# Side-chain requirements of an antibody Fv against a DUF3467 protein

The site on the DUF3467 domain-containing protein of *Oceanisphaera psychrotolerans* poses a mixed chemical problem. Its strands present methionine and leucine side chains alongside polar backbone groups, while an adjoining loop carries both positive and negative charge. A binder has to cover the nonpolar surface without burying polar groups unpartnered.

Target sequence: MNEQQARPTTPKIKWNDDNMQSTYANVCNVMGTREEIMVLFGSNQSWQGNQEEVEVMLSQRILLTPYAAKRLQIMLDIGLKEYEKRFGEIKL

Starting Fv: VH: QVQLKQSGPGLVQPSQSLSITCTVSGFSLSLYFVHWVRQSPGKGLEWLGLIDWLGRTYYSPAFISRLSISEDNSKSQVFFKMNSLQADDTAIYFCARINGFGFLGGMDYWGQGTSVTVSS VL: DIVMTQSQKFMSTTVGDRVSITCKASQNIGKSLAWYQQKPGQSPKLLIYSASSRYTGVPDRFTGSGSGTDFTLTISNMQSEDLADYFCQQNYLDYLLTFGGGTKLEIK

This is the structural model for those sequences.
Amino acid sequence: MNEQQARPTTPKIKWNDDNMQSTYANVCNVMGTREEIMVLFGSNQSWQGNQEEVEVMLSQRILLTPYAAKRLQIMLDIGLKEYEKRFGEIKL
Amino acid sequence: QVQLKQSGPGLVQPSQSLSITCTVSGFSLSLYFVHWVRQSPGKGLEWLGLIDWLGRTYYSPAFISRLSISEDNSKSQVFFKMNSLQADDTAIYFCARINGFGFLGGMDYWGQGTSVTVSS
Amino acid sequence: DIVMTQSQKFMSTTVGDRVSITCKASQNIGKSLAWYQQKPGQSPKLLIYSASSRYTGVPDRFTGSGSGTDFTLTISNMQSEDLADYFCQQNYLDYLLTFGGGTKLEIK
């Protein structure tokens, strides 16, 4: 009985966070090539009233394969759609 | 202000080496690709190679055997060296940065050019 | 290599004219095409990237169009400062870039 419903499944993921770092970011930028997607993360430090130039303090650069970037896009879209359903549209 | 400033013009003897320094300001070499391109009356614009935002280099197959590109990010400098110059290497040599996604972008800032003459 | 062909080397024009410069790629490059303007003694200047996107500060009279293999740069209401050489360039692979042979706009 147990083997009648068995199918090949995706491997289970184990997340190891022993060396994970944490950084706050409220600004990001995306660049890339056909082979690599670069995501920059930083914070806006311009609350001091200078409006001619905004300085973003970059803290992290992550290089993704295009496939990893696509999976990130999908996961962000799902989460943000649920957020907006509950809390209203994010207007930029 | 974004700027790429190249070392001065050169007169080169056949079989000698060409060295050009491209000094950048207003952007970080760790965030942009820098390309090298030359221009001659007979061949027009030719792509020579690039250095990427991680310092990795890629060369045109036609030049790979005699071309070396390197950088010193702390000095905001990219170095171009080409060996074994011949008369048909006479051209204006440019460094240029590319902006945005590479395959969707363009070379938005160029150096002023280095005029190189190889005497025959 | 991806060959970029600009079939007209020279084009005669006058101020106020509409000018169309063509560029043909030897294979489908999607929209991975840029246009440059170059005046004598100067470095090239980016006009259009991604086939049709105008670079910052480029006047509205410059329009890029096309995809795949056939591309056009159109200059409407030609100005005297637009007399220059114009080059297309593909960047389909992010390296192994190639340029068209150029089109020189001349006054009649």
């Amino acid at each position: 009985m147990n083997e009648q419903q068995a199918r090949p499944t995706t491997p289970k993921i184990k997340w190891n966070d022993d060396n994970m770092q944490s950084t706050y970011a409220n600004v990001c930028n995306v660049m890339g090539t056909r082979e690599e997607i670069m995501v920059l993360f930083g914070s806006n430090q311009s609350w001091q009233g200078n409006q001619e130039e905004v300085e973003v303090m970059l803290s992290q650069r992550i290089l993704l394969t295009p496939y990893a970037a696509k999976r990130l896009q999908i996961m962000l879209d799902i989460g943000l759609k649920e957020y907006e359903k509950r809390f209203g549209e994010i207007k930029l | 202000q974004v700027q790429l400033k190249q070392s001065g013009p050169g007169l080169v003897q056949p079989s000698q080496s060409l060295s050009i320094t491209c000094t950048v300001s207003g952007f970080s070499l760790s965030l942009y690709f820098v390309h090298w391109v030359r221009q001659s009356p007979g061949k027009g614009l030719e792509w020579l190679g690039l250095i990427d935002w991680l310092g990795r280099t890629y060369y045109s197959p036609a030049f790979i055997s005699r071309l070396s590109i390197s950088e010193d990010n702390s000095k905001s400098q990219v170095f171009f060296k080409m060996n074994s110059l011949q008369a048909d290497d006479t051209a204006i040599y440019f460094c240029a940065r590319i902006n945005g996604f590479g395959f969707l972008g363009g070379m938005d800032y160029w150096g002023q050019g280095t005029s190189v003459t190889v005497s025959s | 290599d991806i060959v970029m062909t600009q079939s007209q080397k020279f084009m005669s024009t006058t101020v106020g004219d509409r000018v169309s410069i063509t560029c043909k790629a030897s294979q489908n490059i999607g929209k991975s095409l840029a246009w440059y303007q170059q005046k004598p003694g100067q470095s090239p200047k980016l006009l259009i990237y991604s086939a049709s996107s105008r670079y910052t500060g480029v006047p509205d009279r410059f329009t890029g169009s096309g995809s795949g293999t056939d591309f056009t740069l159109t200059i409407s209401n030609m100005q005297s400062e637009d007399l220059a050489d114009y080059f297309c360039q593909q960047n389909y692979l992010d390296y192994l870039l190639t340029f068209g042979g150029g089109t020189k706009l001349e006054i009649k």

All structures and binding effects described here are computed, not measured. Antibody residues carry the prefix H: or L: for the heavy or light chain and are numbered sequentially along each; target residues have no prefix. Each variant is built on the baseline, the best design so far, and compared with it.

Initially, CDR-H2 covers the patch around Met38 and Leu63 and forms a salt bridge to Glu36. CDR-H3 lies along Val30 to Arg34, CDR-H1 reaches Thr33, Leu40 and Arg61, and CDR-L3 meets Thr33 and Arg34.

## 1. H:W53I/L:Y92V

The H:W53I/L:Y92V variant scores below the starting design and is dropped. In CDR-H2, H:Trp53 spans Met31, Gly32, Met38 and Leu63, whereas L:Tyr92 in CDR-L3 only grazes Arg34. Isoleucine probably cannot cover the same surface as the indole, but the variant cannot be placed reliably, and neither mutation is isolated.

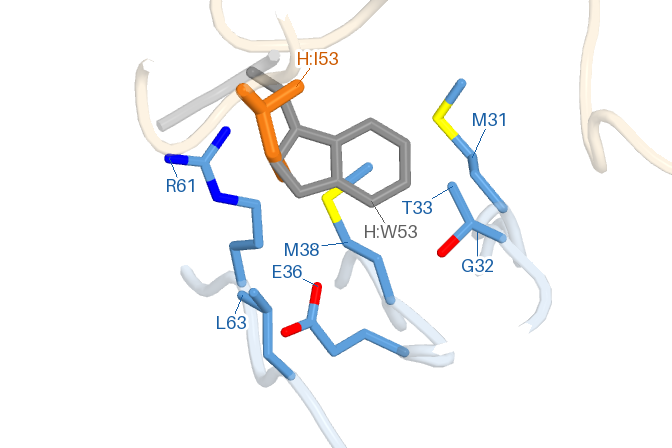
H:W53I is shown near Met31, Gly32, Met38 and Leu63, with the old side chain gray, the new one orange and target residues blue. The close-ups each come from a single predicted structure, whose polar contacts are dashed; the text follows the consensus of the predictions, so the two can differ.

## 2. H:F103Y/L:D94Y

With H:F103Y/L:D94Y, the modelled interface deteriorates, so the baseline stands. H:Phe103 in CDR-H3 rests against Thr33 and Arg34, and L:Asp94 in CDR-L3 contacts Thr33 and hydrogen-bonds to the Arg34 backbone. An added hydroxyl and a new ring may crowd this loop, although the resulting geometry is too uncertain to show it.

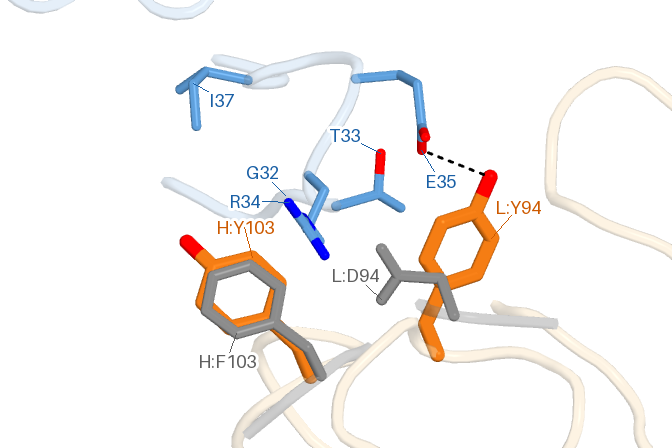
H:F103Y/L:D94Y is shown beside Thr33, Arg34 and Glu35.

## 3. H:F101Y/L:D94P

H:F101Y/L:D94P is predicted to bind more weakly and is set aside. H:Phe101 in CDR-H3 lies among Val30, Met31, Gly32 and Ile37, a largely nonpolar setting for a new hydroxyl. Proline restricts the CDR-L3 backbone and cannot reproduce the side-chain hydrogen bond of L:Asp94. Either could matter, but no dependable binding geometry emerges.

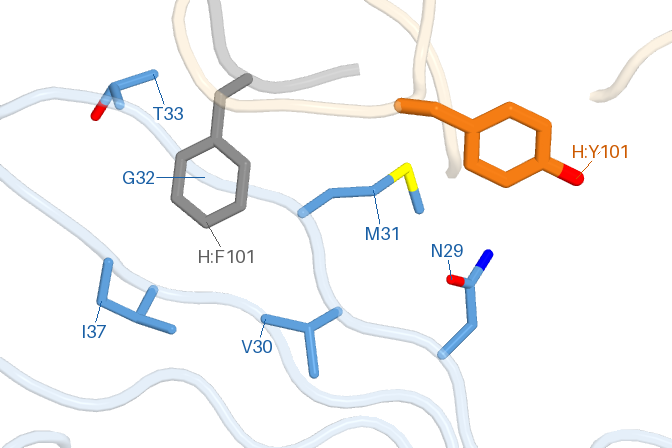
H:F101Y is laid onto the earlier design's pose near Val30, Met31, Gly32 and Ile37.

## 4. H:G100T/H:G105N

The modelled interface improves with H:G100T/H:G105N, and this CDR-H3 pair enters the baseline. H:Gly100 only brushes Met31 and Gly32, and H:Gly105 has no lasting contact. Now H:Thr100 sits against Gly32 and pairs with it backbone to backbone, while H:Asn105 also hydrogen-bonds to the Gly32 backbone.

Nearby, H:Gly102 gains a backbone bond with Val30, and H:Phe101 moves from Val30, Gly32 and Ile37 to Asn29 and Leu40. Replacing two flexible glycines plausibly steadies the loop against a strand left accessible by the lack of a side chain at Gly32.

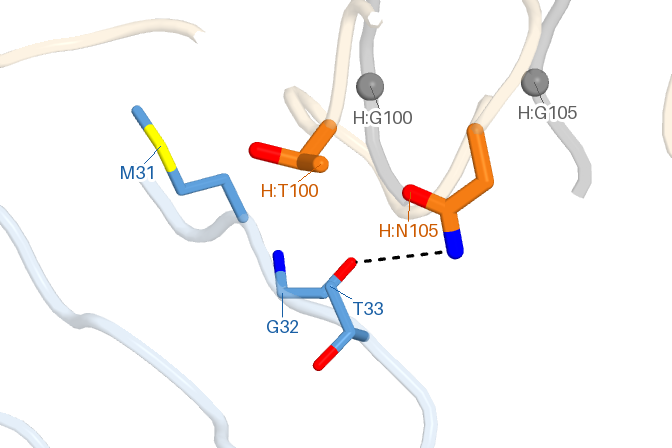
H:G100T/H:G105N is shown alongside Met31, Gly32 and Thr33.

## 5. H:S30T/L:D94T

H:S30T/L:D94T scores above the baseline and is carried forward. In CDR-H1, H:Thr30 keeps the backbone hydrogen bond that serine makes to Arg61. L:Asp94 by now hydrogen-bonds along Thr33 to Glu35, but holds its negative charge close to that of Glu35. Neutral L:Thr94 contacts Thr33 and hydrogen-bonds to Glu35, and L:Tyr95 settles against that glutamate. Relief of repulsion is a likely explanation, though the two mutations are not separated.

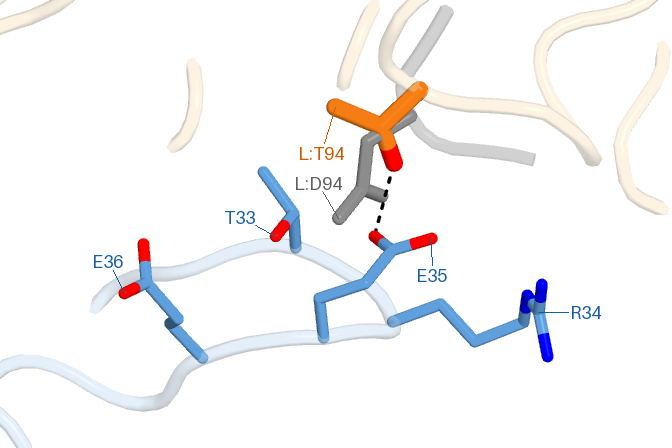
L:D94T is shown with Thr33, Arg34, Glu35 and Glu36.

## 6. H:N99D/H:L104I

Predicted binding is essentially unchanged by H:N99D/H:L104I, which is not adopted. Neither CDR-H3 position engages the target consistently before or after, which may explain why a new charge and altered branching are tolerated. A contact between H:Leu31 and Leu58 disappears without evident cost.

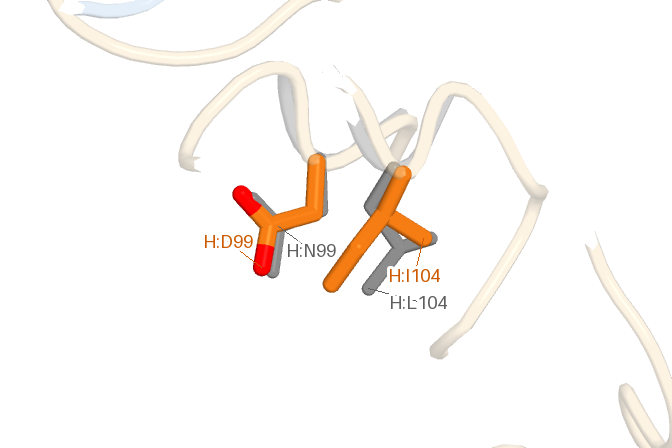
H:N99D/H:L104I is shown with no target residue close enough to draw.

## 7. H:L54Y/H:R56K

The CDR-H2 pair H:L54Y/H:R56K scores below the baseline and is discarded. H:Tyr54 retains leucine's contact with Leu63 and also touches and hydrogen-bonds to Glu36. However, H:Lys56 does not maintain the salt bridge from H:Arg56 to Glu36, suggesting that charge alone may not replace the reach and shape of arginine. The backbone bond from H:Trp53 to Arg61 and the contact of H:Leu31 with Leu58 are also lost.

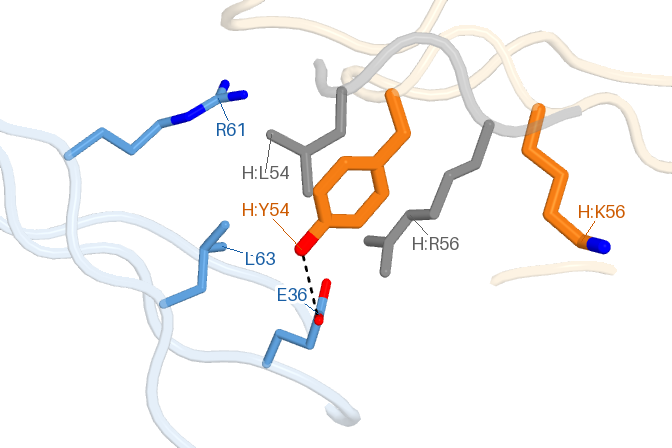
H:L54Y/H:R56K is shown near Glu36, Arg61 and Leu63.

## 8. H:L54Y/H:G102N

Weaker binding is predicted for H:L54Y/H:G102N, leaving the baseline in place. The tyrosine reaches beyond Leu63 to Met38 and Arg61, and H:Asn102 in CDR-H3 pairs with the Val30 backbone, which the baseline's glycine now only skims. Yet H:Trp53 again loses its bond to Arg61, and H:Leu31 its contact with Leu58. Both H:Tyr54 variants share these losses, so the ring may be displacing its neighbours.

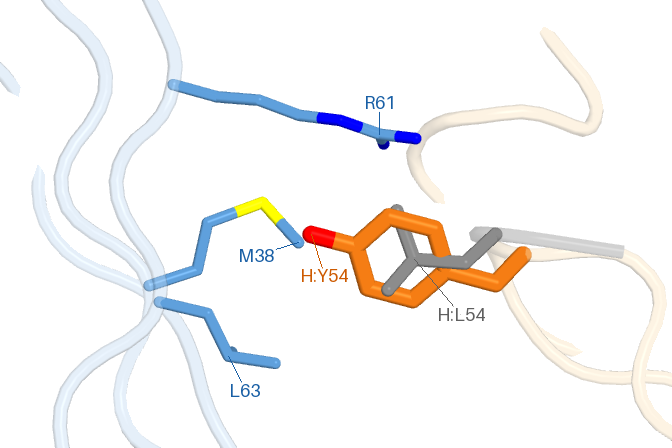
H:L54Y is shown against Met38, Arg61 and Leu63.

## 9. H:T30E/L:Y92N

Under H:T30E/L:Y92N the modelled interface deteriorates, and neither mutation is kept. H:Glu30 preserves the backbone bond to Arg61. L:Asn92 keeps the backbone bond that L:Tyr92 now makes to Arg34, but trades the ring's packing for another hydrogen bond. Contacts appear at Thr33 and Glu35, while heavy-chain contacts with Leu40 and Leu58 vanish. The gains may not repay the lost packing.

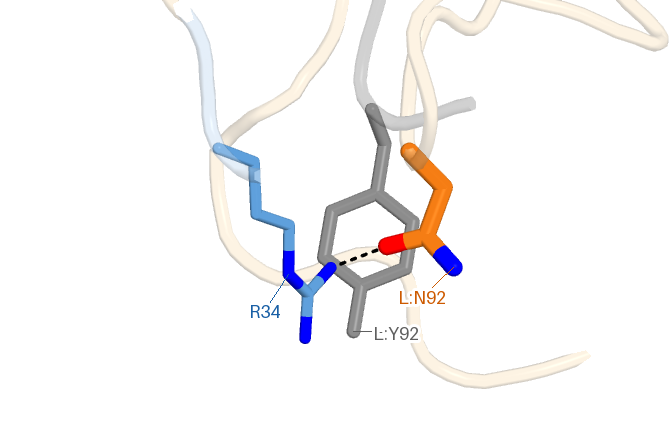
L:Y92N is shown beside Arg34.

## 10. H:L54V/H:F101Q/H:L104I/L:L93N

H:L54V/H:F101Q/H:L104I/L:L93N is predicted to bind more tightly and becomes the baseline. H:Val54 touches Arg61 as well as Leu63. H:Gln101 exchanges phenylalanine's contacts with Asn29, Met31 and Leu40 for a hydrogen bond to Asn29, a natural partner for an amide. H:Ile104 stays out of steady contact, and L:Asn93 in CDR-L3 grazes Glu35 where leucine grazes Arg34.

Elsewhere, H:Asn105 meets Thr33 and L:Thr94 adds a backbone bond to Glu35, although H:Leu31 leaves Leu58. Better polar matching may contribute, but no single mutation can be credited.

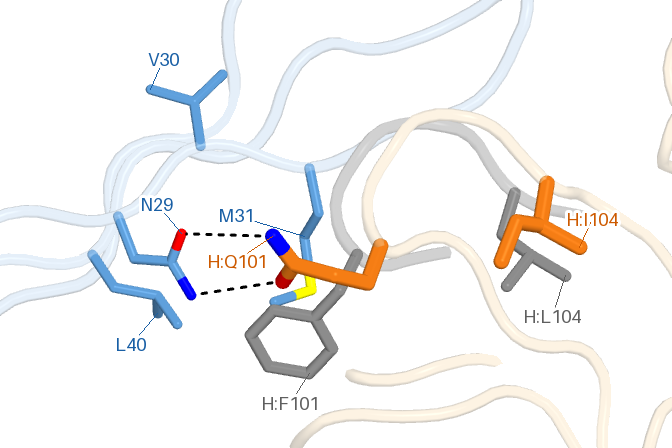
H:F101Q/H:L104I is shown with Asn29, Val30, Met31 and Leu40.

## 11. H:L31G/L:Y92F

H:L31G/L:Y92F scores far below the baseline and is rejected. H:Leu31 in CDR-H1 rests on Leu40, whereas glycine only brushes Met31 and Met38. L:Phe92 still lies against Arg34 but lacks the backbone bond to it, and L:Thr94 loses its backbone bond to Glu35. Lost hydrophobic cover and a loosened CDR-L3 could both contribute, despite new heavy-chain contacts with Glu36 and Met31.

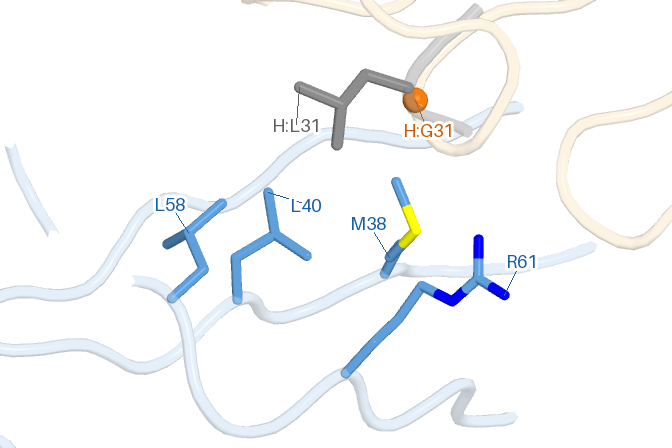
H:L31G is shown near Met38, Leu40, Leu58 and Arg61.

## 12. H:V54I/H:I98G

With H:V54I/H:I98G the modelled interface improves, and both mutations are retained. H:Ile54 meets Arg61 and Leu63 just as valine does, and neither H:Ile98 nor H:Gly98 in CDR-H3 holds a target contact. The gains lie elsewhere: H:Leu31 regains Leu58, and H:Gln101 reaches Met31. Isoleucine may fill its site better, or glycine may let the loop resettle; the contacts do not distinguish these possibilities.

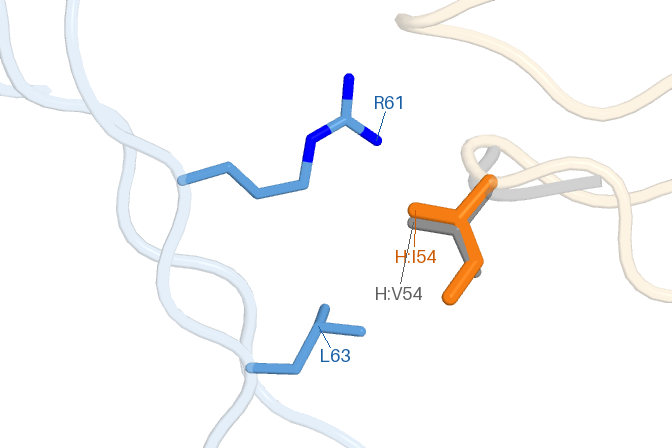
H:V54I is shown beside Arg61 and Leu63.

## 13. H:I54L/L:T94S

H:I54L/L:T94S scores about level with the baseline, which is kept. Leucine preserves the contacts with Arg61 and Leu63, while serine preserves the Thr33 contact and the hydrogen bonding to Glu35. L:Tyr95 gains a hydrogen bond to Thr33 as H:Asn105 loses touch with it. Both mutated positions appear to accept close chemical relatives.

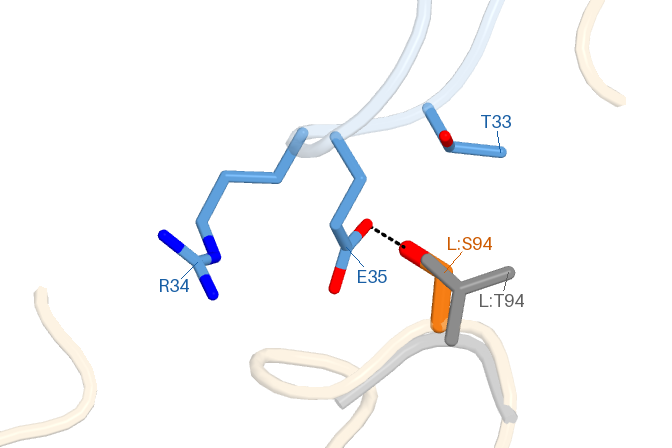
L:T94S is shown with Thr33, Arg34 and Glu35.

## 14. H:T100A/L:Y95S

Much weaker binding is predicted for H:T100A/L:Y95S, and the pair is dropped. H:Ala100 retains threonine's backbone pairing and contact with Gly32, but L:Ser95 in CDR-L3 loses the tyrosine's contact with Glu35. H:Gln101 also loses its bond to Asn29, H:Ile54 leaves Arg61 and H:Leu31 leaves Leu58, although H:Trp53 gains contacts with Met31 and Glu36. Either larger side chain could be supporting the wider arrangement of the loops.

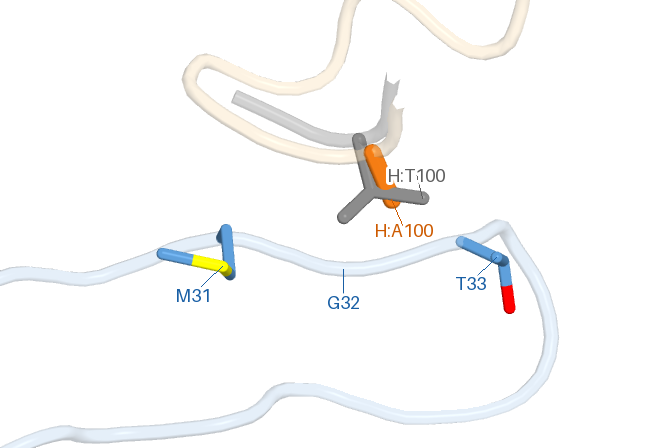
H:T100A is shown alongside Met31, Gly32 and Thr33.

## 15. H:T30I/H:F103Y

The modelled interface deteriorates sharply with H:T30I/H:F103Y, so the baseline stands. Local contacts do not explain this: H:Ile30 keeps the backbone bond to Arg61, and H:Tyr103 covers Met31, Gly32, Thr33 and Ile37 as phenylalanine now does. The cost may be indirect, since the hydrogen bonds from H:Gln101 to Asn29 and from H:Asn105 to Gly32 disappear, along with the contact of H:Leu31 with Leu58.

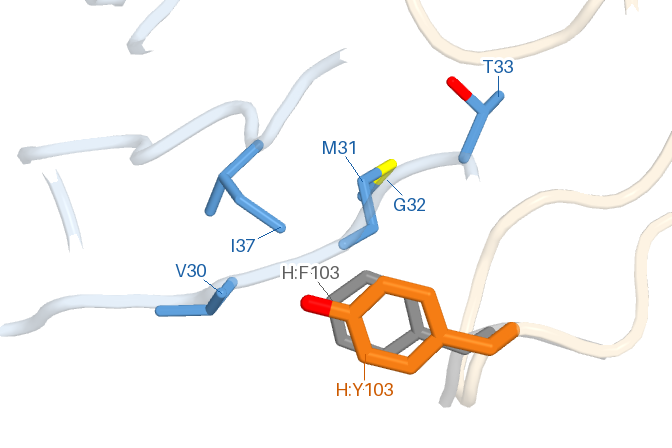
H:F103Y is shown among Met31, Gly32, Thr33 and Ile37.

## 16. L:K31N/L:T94S

L:K31N/L:T94S leaves predicted binding about the same and is not carried forward. Neither L:Lys31 nor L:Asn31 in CDR-L1 makes a persistent target contact. L:Ser94 again reproduces threonine's interactions with Thr33 and Glu35, and L:Tyr95 again bonds to Thr33, suggesting that the threonine methyl group is dispensable.

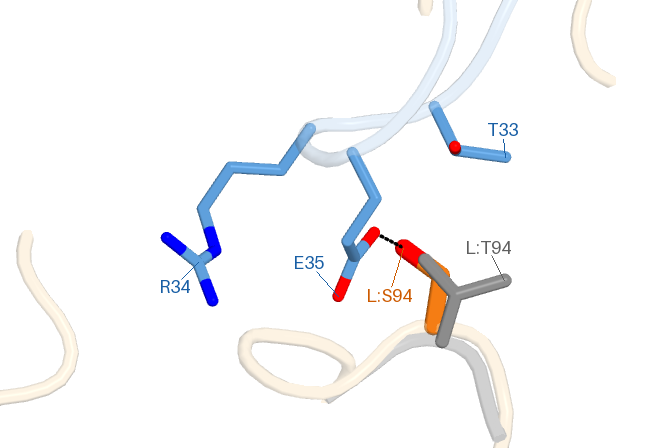
L:T94S is shown next to Thr33, Arg34 and Glu35.

## The final design and what the target favors

Variant 12 is the best design overall. It carries H:S30T/H:L54I/H:I98G/H:G100T/H:F101Q/H:L104I/H:G105N and L:L93N/L:D94T, and scores far above the start, with an interface predicted at moderate confidence.

Final Fv: VH: QVQLKQSGPGLVQPSQSLSITCTVSGFSLTLYFVHWVRQSPGKGLEWLGLIDWIGRTYYSPAFISRLSISEDNSKSQVFFKMNSLQADDTAIYFCARGNTQGFINGMDYWGQGTSVTVSS VL: DIVMTQSQKFMSTTVGDRVSITCKASQNIGKSLAWYQQKPGQSPKLLIYSASSRYTGVPDRFTGSGSGTDFTLTISNMQSEDLADYFCQQNYNTYLLTFGGGTKLEIK

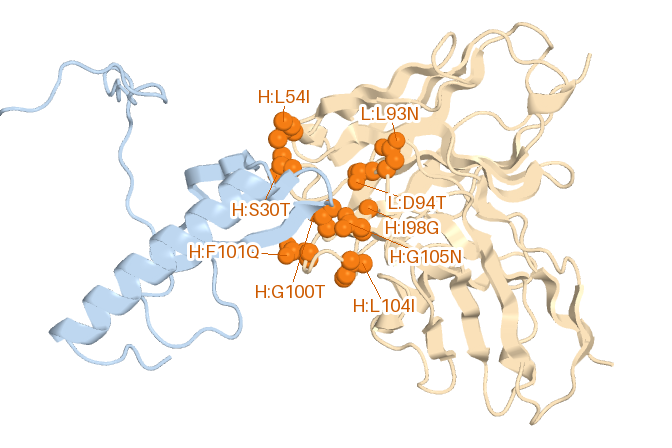
The whole final complex is shown with the target pale blue, the binder pale orange and side chains that differ from the start as orange spheres.

The predictions favor a CDR-H3 that hydrogen-bonds along the target strand, with H:Thr100 and H:Asn105 at the Gly32 backbone and H:Gln101 at Asn29. Around these they favor nonpolar cover: H:Leu31 on Leu40 and Leu58, H:Trp53 on Met38 and Leu63, H:Phe103 across Met31 and Ile37, and an aliphatic residue such as H:Ile54 beside Leu63. The charged stretch is best met by H:Arg56 at Glu36, L:Tyr92 at Arg34, and L:Tyr95 with a small hydroxyl residue, L:Thr94 or L:Ser94, at Glu35.

The predictions disfavor tyrosine in place of H:Ile54 or H:Phe103, larger replacements for H:Thr30, and a carboxylate beside Glu35. They also disfavor variants that shrink H:Leu31, H:Trp53, H:Arg56, L:Tyr92 or L:Tyr95. Because every variant combines mutations, these single-position preferences remain inferences.